# Mutating an antibody Fv against a histidine kinase

The starting design is an antibody Fv that sits across helices and loops of a histidine kinase, whose sequence here may represent a single domain. All structures and binding changes below are computed by a model, and none is measured.

Target: MKISDVLRSKGGGVVTIKPDETVSGLLSLLAEHRIGACVVSIDGSTVDGIVSERDVVRHLHTSGTGILEAPVSQIMTSDVTTGSADDDIAALAGTMTEQRVRHVPIVDGEGRLTAIVSIGDVVKHRLSELQSEADQLRDYITH

Starting design: VH: QVQLVQSGAEVKKPGASVKVSCKAFGYTFTTYSMHWVRQAPGQGLEWVGWIFPLLGITNYAQKFQGRVTMTRDTSISTAYMELSRLRSDDTAVYYCARRLDGSAALAIWGQGTMVTVSS VL: DIQMTQSPSSVSASVGDRVTIACRASESIKYYLNWYQQRPGKAPQLLIYAASRLASGVPSRFSGSGSGTDFTLTINSLQPEDFATYYCQQTYGESLTFGGGTKLEIK

Modelled complex:
Amino acid sequence: MKISDVLRSKGGGVVTIKPDETVSGLLSLLAEHRIGACVVSIDGSTVDGIVSERDVVRHLHTSGTGILEAPVSQIMTSDVTTGSADDDIAALAGTMTEQRVRHVPIVDGEGRLTAIVSIGDVVKHRLSELQSEADQLRDYITH
Amino acid sequence: QVQLVQSGAEVKKPGASVKVSCKAFGYTFTTYSMHWVRQAPGQGLEWVGWIFPLLGITNYAQKFQGRVTMTRDTSISTAYMELSRLRSDDTAVYYCARRLDGSAALAIWGQGTMVTVSS
Amino acid sequence: DIQMTQSPSSVSASVGDRVTIACRASESIKYYLNWYQQRPGKAPQLLIYAASRLASGVPSRFSGSGSGTDFTLTINSLQPEDFATYYCQQTYGESLTFGGGTKLEIK
């Protein structure tokens, strides 16, 4: 299964946030879209970083509530591992495990942001693949 | 239009408390932090603190820690700042201000509330 | 807290002059510096944010520059409405501190 298949079932569009937006503004955006992370992008096309609810919780713990008015760029991960729509889902799952990342931005051949894939997206579709294989094997055995 | 409308002037005695209100119009109140800034007569601007109305989380300048309490009522889009154990040097105009989209810069200001502390 | 030092504390100038106001932070604040204008008896108004970006509706005769610890507000070709007090503010630290202000007076 290719990442392009995952993106078709997930729907279109990617939510981004600008680097200078406040962390409180990030929380409002994550709540509005019911998502756990978003790509930090100056123009909606570049991948300048990635920031998650986990990042906010960690920085609230270490730096206190003052972080909520700090810019998102202060808490984001700047060294971002990206993927391609042509990547295999199992390969992306391997990358997420090796890099210990829960979200991977998807870029096109020119490096422009097209989507974001979560570990939940990967797990959901990998489980669907395994269930389909199990069902096919069960059907074969019973005939 | 986006605007912030504050409560009227107050005269208080030393040791009392004051509670200033700031009603927001024209935007989603819960999604923007609300700051409080004061200015003593003939003096500069002094940041007091902020509240994030969505979660009710606050951050106060160290100088006001223990004397200031910021609250909000999301049902009427109103922020409050209460300052206790007032002293004469708390005499100031108190402003509420909302941050800009994409920045912590203070783009929208209330008209100010004069608080006078005198014996 | 990050301390913000403005200089000069006041300046006298004529309509048409070019005026420069300085702001220095006690530690690096990158570009998280704002400038405000306050006319007598009025609430402050945002002029510049992120050191150099003009707020909506602000005339192009205003410009900001600097990064790190040293910042400058420049007003080219002063107009009568520019005679006011100017404040810098940092938003990098936990406390969002203002400079002491610079009063711009008509000569």

Numbering runs sequentially along each chain, and antibody residues are marked VH or VL.

VH Ser33 and VH His35 hydrogen-bond to target Glu69, while VH Trp50 and VH Ile57 rest against target Leu68. In CDR-H3, VH Arg99 forms a salt bridge with target Glu21. Both VL Tyr31 and VL Tyr32 hydrogen-bond to target Asp20.

Each design is built from and compared with the reference, the best design so far, which is initially this Fv.

## VH asparagine 59 to threonine, VL tyrosine 31 to arginine

This pair is predicted to weaken binding greatly. In the reference, VH Asn59 only grazes target Gly66, whereas VL Tyr31 lies against target Asp20 and hydrogen-bonds to it. Arginine could in principle pair with aspartate, but the model cannot place this design reliably, and neither mutation can be blamed alone.

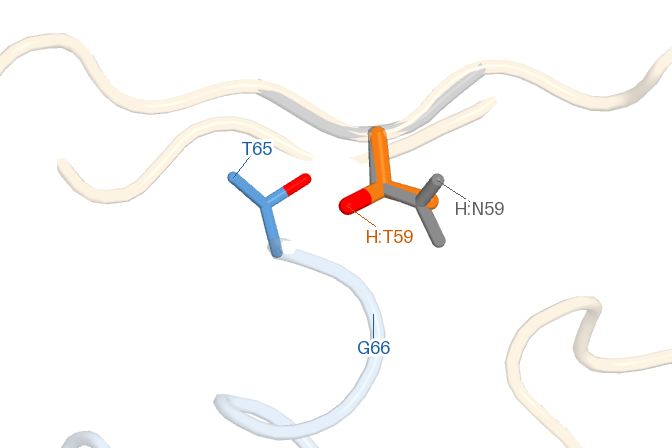
VH asparagine 59 to threonine, overlaid on the reference pose near target Thr65 and Gly66, with the old side chain gray, the new one orange and target residues blue. Throughout, dashed lines are the polar contacts of just the one model drawn; a bond that most other predictions lack is treated as absent in the text.

## VH serine 33 to arginine, VL threonine 91 to isoleucine

Predicted binding weakens sharply. VH Ser33 hydrogen-bonds to target Glu69, which VL Thr91 just brushes. No dependable structure emerges afterward. One possibility is that arginine, despite its complementary charge, is too long for the space serine occupies.

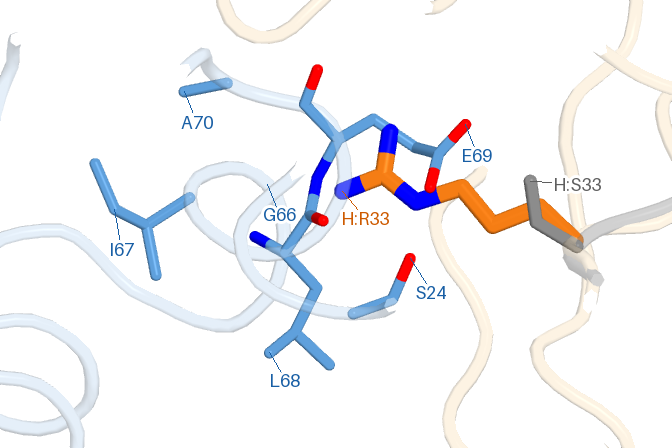
VH serine 33 to arginine, overlaid on the reference pose near target Ser24, Leu68 and Glu69.

## VH threonine 31 to aspartate, VH serine 33 to alanine

These mutations leave predicted binding about the same, so the reference stays. VH Asp31 keeps threonine's contact with target Ser28 and adds a backbone hydrogen bond. VH Ala33 still touches target Glu69 but loses serine's hydrogen bond. That bond may be dispensable, unless the other mutation compensates.

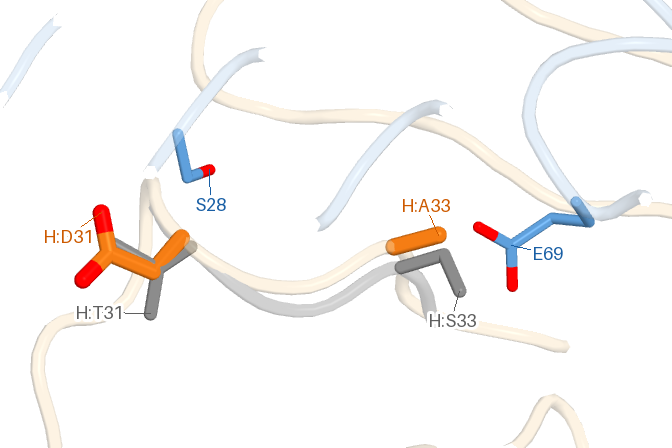
VH threonine 31 to aspartate and VH serine 33 to alanine, with target Ser28 and Glu69.

## VH serine 33 to lysine

Lysine alone is predicted to weaken binding severely. It replaces the small hydroxyl group bonded to target Glu69, and its own contacts are uncertain. Together with the arginine and alanine designs, this suggests that size matters more here than opposite charge.

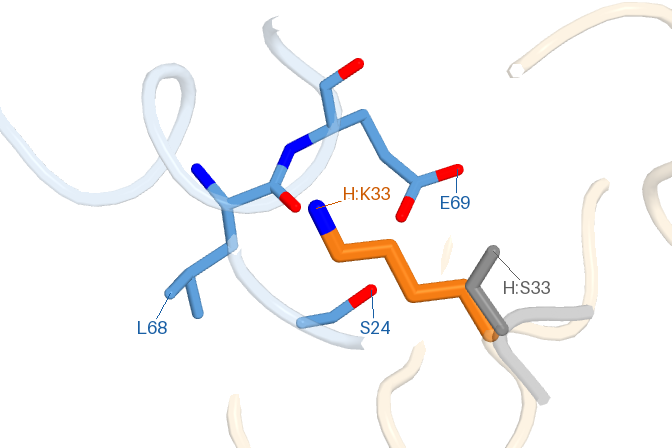
VH serine 33 to lysine, overlaid on the reference pose near target Ser24, Leu68 and Glu69.

## VL tyrosine 92 to phenylalanine

Predicted binding is essentially unchanged, and the mutation is not kept. Tyrosine only skims target Gln74, and phenylalanine makes no consistent contact, so the hydroxyl appears to contribute little.

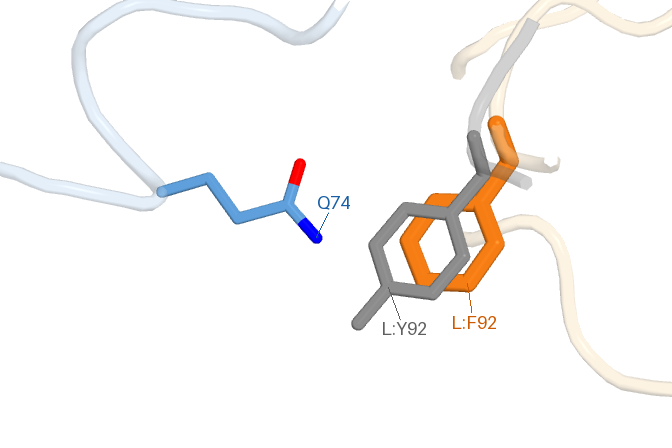
VL tyrosine 92 to phenylalanine, with target Gln74.

## VH phenylalanine 52 to valine, VH leucine 54 to alanine

The model predicts much weaker binding. In the reference, VH Phe52 leans on target Ser24, and VH Leu54 lightly meets target Ser28. Shrinking both may leave the surfaces poorly fitted, although there is no trustworthy pose to confirm it.

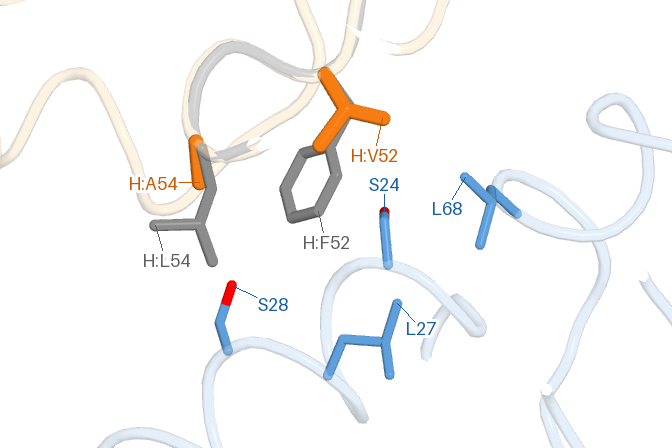
VH phenylalanine 52 to valine and VH leucine 54 to alanine, overlaid on the reference pose near target Ser24, Leu27, Ser28 and Leu68.

## VL glutamate 94 to glutamine

This mutation is predicted to strengthen binding, and the design becomes the reference. Glutamine preserves the contact with target Gly66 and adds a hydrogen bond to the backbone of target Ser63. Its amide can donate a hydrogen bond where a charged carboxylate cannot, which plausibly explains the gain.

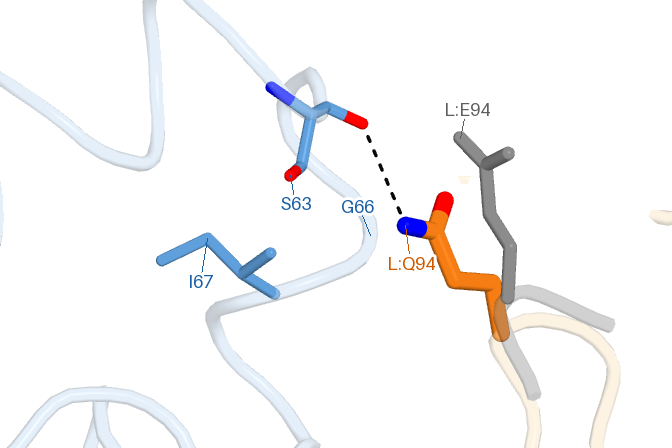
VL glutamate 94 to glutamine, with target Ser63, Gly66 and Ile67.

## VH arginine 99 to threonine

A large weakening of binding is predicted. Arginine supplies a salt bridge to target Glu21 and a hydrogen bond to target Thr22. Threonine is short and neutral, so it probably replaces neither, and the model finds no convincing arrangement.

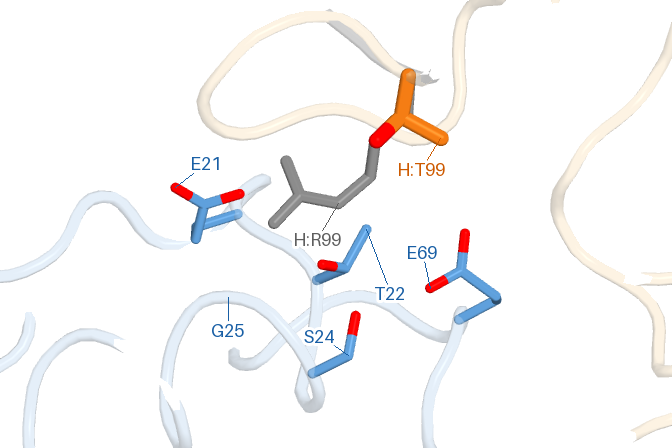
VH arginine 99 to threonine, overlaid on the reference pose near target Glu21 and Thr22.

## VH arginine 99 to lysine, VL threonine 91 to asparagine

Predicted binding holds roughly steady, and neither mutation is carried forward. VH Lys99 retains the salt bridge to target Glu21 and touches target Thr22 without arginine's hydrogen bond. VL Asn91 exchanges a faint contact with target Glu69 for one with target Pro71, and backbone hydrogen bonds appear elsewhere. A long, positive side chain seems to be the main requirement at VH 99.

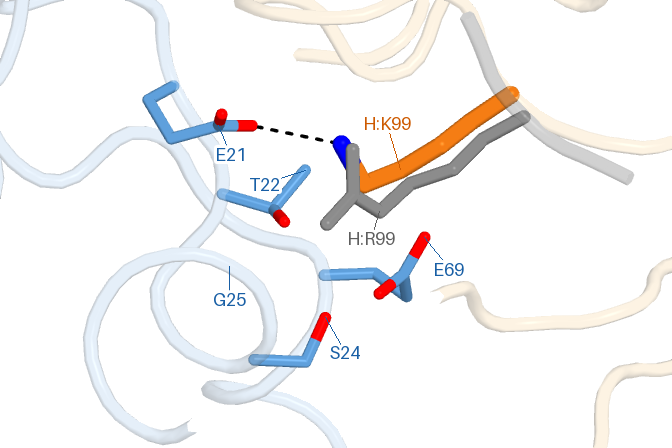
VH arginine 99 to lysine, with target Glu21 and Thr22.

## VL tyrosine 32 to histidine

Histidine is predicted to weaken binding drastically. Tyrosine hydrogen-bonds to target Asp20 and Ser73 while resting against target Pro71. The smaller ring may be unable to span these partners, though its placement is too uncertain to tell.

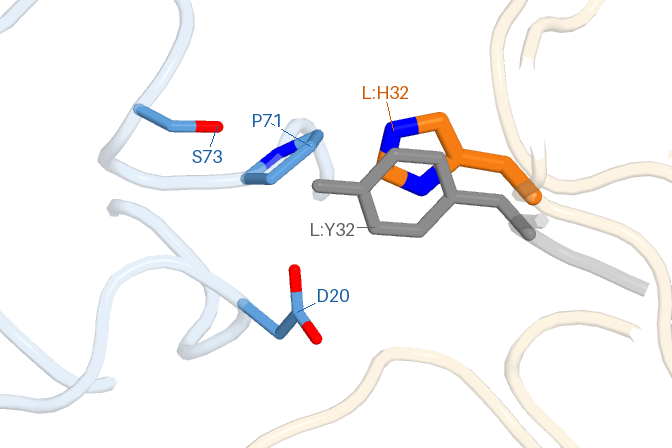
VL tyrosine 32 to histidine, with target Asp20, Pro71 and Ser73.

## VH threonine 58 to histidine, VL threonine 91 to leucine

Together these are predicted to strengthen binding, and both join the reference. VH His58 loses threonine's backbone hydrogen bond to target Thr65. VL Leu91 trades a marginal contact with target Glu69 for a backbone hydrogen bond to target Gln74.

Elsewhere, VH Gly102 and VH Ala104 gain backbone-to-backbone bonds with target Glu21 and Asp20, respectively, while losses include the bond from VL Tyr31 to target Asp20. The benefit may come from the interface resettling, and cannot be assigned to either mutation.

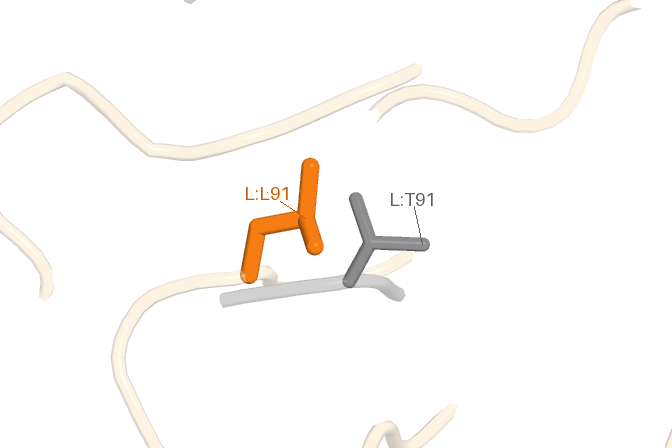
VL threonine 91 to leucine, with no target residue near enough to be drawn.

## VH phenylalanine 52 to isoleucine

Binding is predicted to weaken. The side chain's contact shifts from target Ser24 to target Leu68, a reasonable hydrophobic partner. However, VH Asp101 now lies close to target Glu21, and repulsion between them may contribute to the loss.

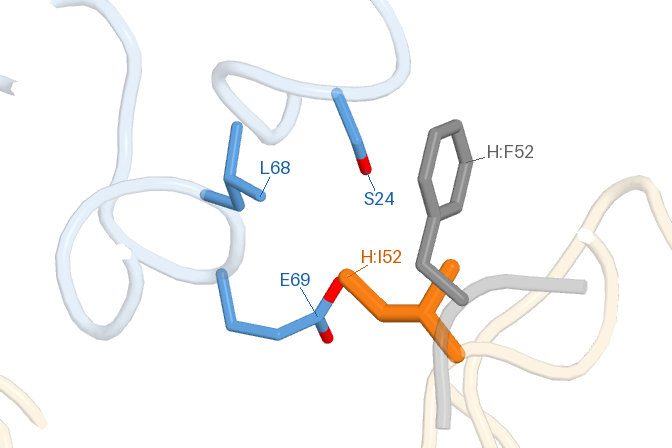
VH phenylalanine 52 to isoleucine, with target Ser24, Leu68 and Glu69.

## VH arginine 99 to histidine

This substitution weakens predicted binding by a wide margin and leaves the pose unresolved. Histidine is shorter than arginine and mostly uncharged at neutral pH. Like threonine, it probably cannot sustain the salt bridge to target Glu21 that lysine preserves.

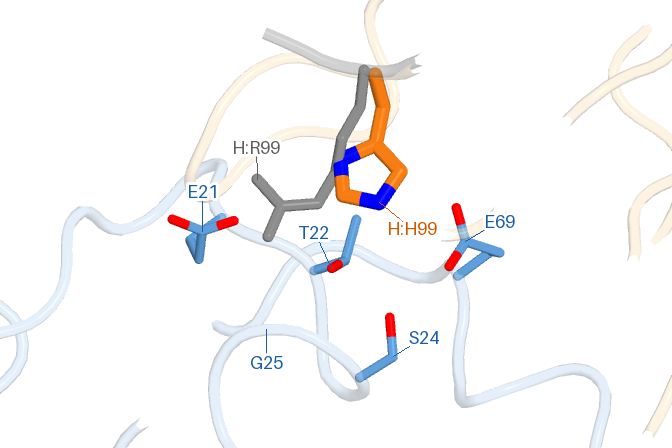
VH arginine 99 to histidine, overlaid on the reference pose near target Glu21 and Thr22.

## VL leucine 96 to arginine

The model predicts stronger binding, making this the new reference. Leucine has no lasting target contact, but arginine reaches target Glu69 and hydrogen-bonds to its backbone. No salt bridge is modelled, so reach and hydrogen bonding may matter more than charge. VH Ala104 also gains contact with target Pro71, and VL Tyr49 with target Asp20, while VL Tyr92 loses a backbone bond to target Gln74.

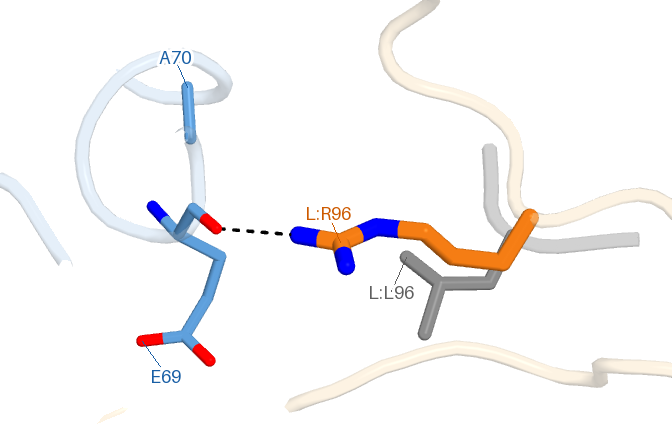
VL leucine 96 to arginine, with target Glu69 and Ala70.

## VL alanine 50 to asparagine, VL leucine 91 to tryptophan

The combination is predicted to weaken binding. VL Asn50 turns a glancing contact with target Asp20 into a hydrogen bond. VL Trp91 presses against target Asp20 and Pro71 but gives up the backbone bond to target Gln74. Although other contacts form, VH Ser103 and VH Ala104 lose hydrogen bonds to target Asp20, suggesting that the larger side chains compete with CDR-H3 for it.

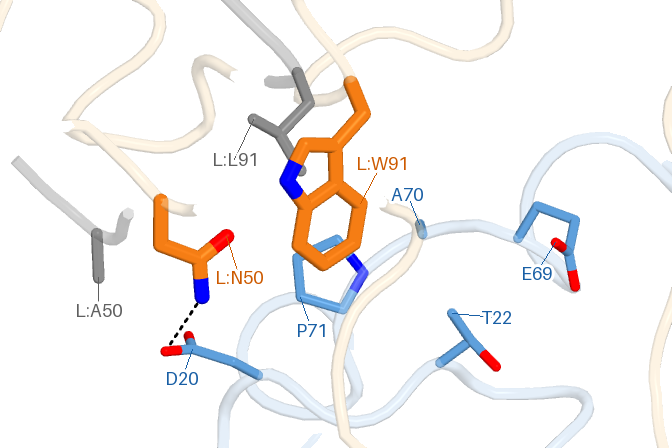
VL alanine 50 to asparagine and VL leucine 91 to tryptophan, with target Asp20, Glu69 and Pro71.

## VH serine 33 to alanine, VH phenylalanine 52 to isoleucine

Predicted binding strengthens, and both mutations are kept. VH Ala33 stays against target Glu69 without serine's hydrogen bond, and the contact at VH 52 again moves from target Ser24 to Leu68.

The contacts do not explain why this pair helps when isoleucine alone is unfavorable in an earlier reference. Alanine may accommodate it, or the presence of VL Arg96 may matter.

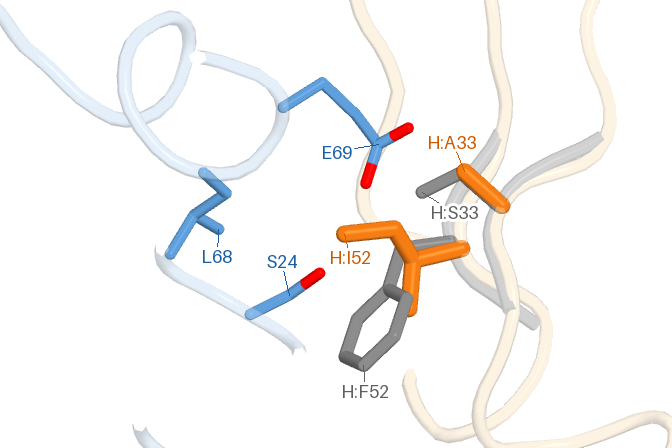
VH serine 33 to alanine and VH phenylalanine 52 to isoleucine, with target Ser24, Leu68 and Glu69.

## The final design

This last design is the best overall and is predicted to bind far more strongly than the start. It carries Ala33, Ile52 and His58 in VH, and Leu91, Gln94 and Arg96 in VL.

Final design: VH: QVQLVQSGAEVKKPGASVKVSCKAFGYTFTTYAMHWVRQAPGQGLEWVGWIIPLLGIHNYAQKFQGRVTMTRDTSISTAYMELSRLRSDDTAVYYCARRLDGSAALAIWGQGTMVTVSS VL: DIQMTQSPSSVSASVGDRVTIACRASESIKYYLNWYQQRPGKAPQLLIYAASRLASGVPSRFSGSGSGTDFTLTINSLQPEDFATYYCQQLYGQSRTFGGGTKLEIK

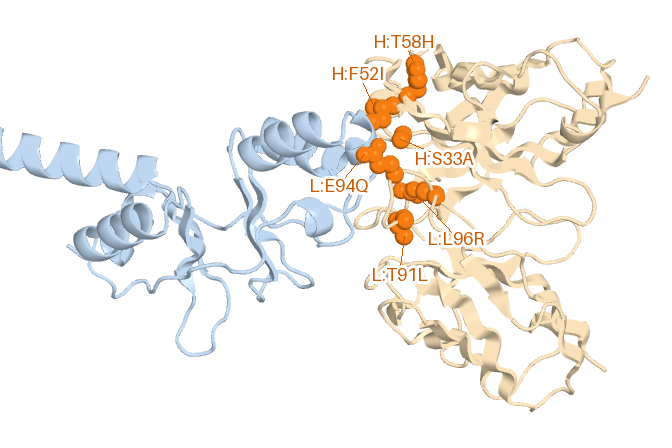
The whole final complex, with the target pale blue, the antibody pale orange and the mutated side chains as orange spheres.

## What this target wants from a binder

The predictions favor a long, positive side chain at VH 99 facing target Glu21, with the CDR-H3 backbone bonded to target Asp20 and Glu21. They also favor tyrosine at VL 32, against target Pro71 and Ser73.

Around target Glu69, the preferred arrangement combines a small residue at VH 33 with VH His35 and VH Trp50, while VH Ile52 and VH Ile57 cover target Leu68. Hydrogen-bond donors at VL 94 and VL 96 reach the target backbone at Ser63 and Glu69.

The predictions disfavor long, positive residues at VH 33, shorter neutral ones at VH 99 and histidine at VL 32. They also count against shrinking VH 52 and VH 54 together, or enlarging VL 50 and VL 91 together beside target Asp20. Isoleucine at VH 52 is favored only in the design that also has VH Ala33 and VL Arg96, so it should be judged with those residues in place.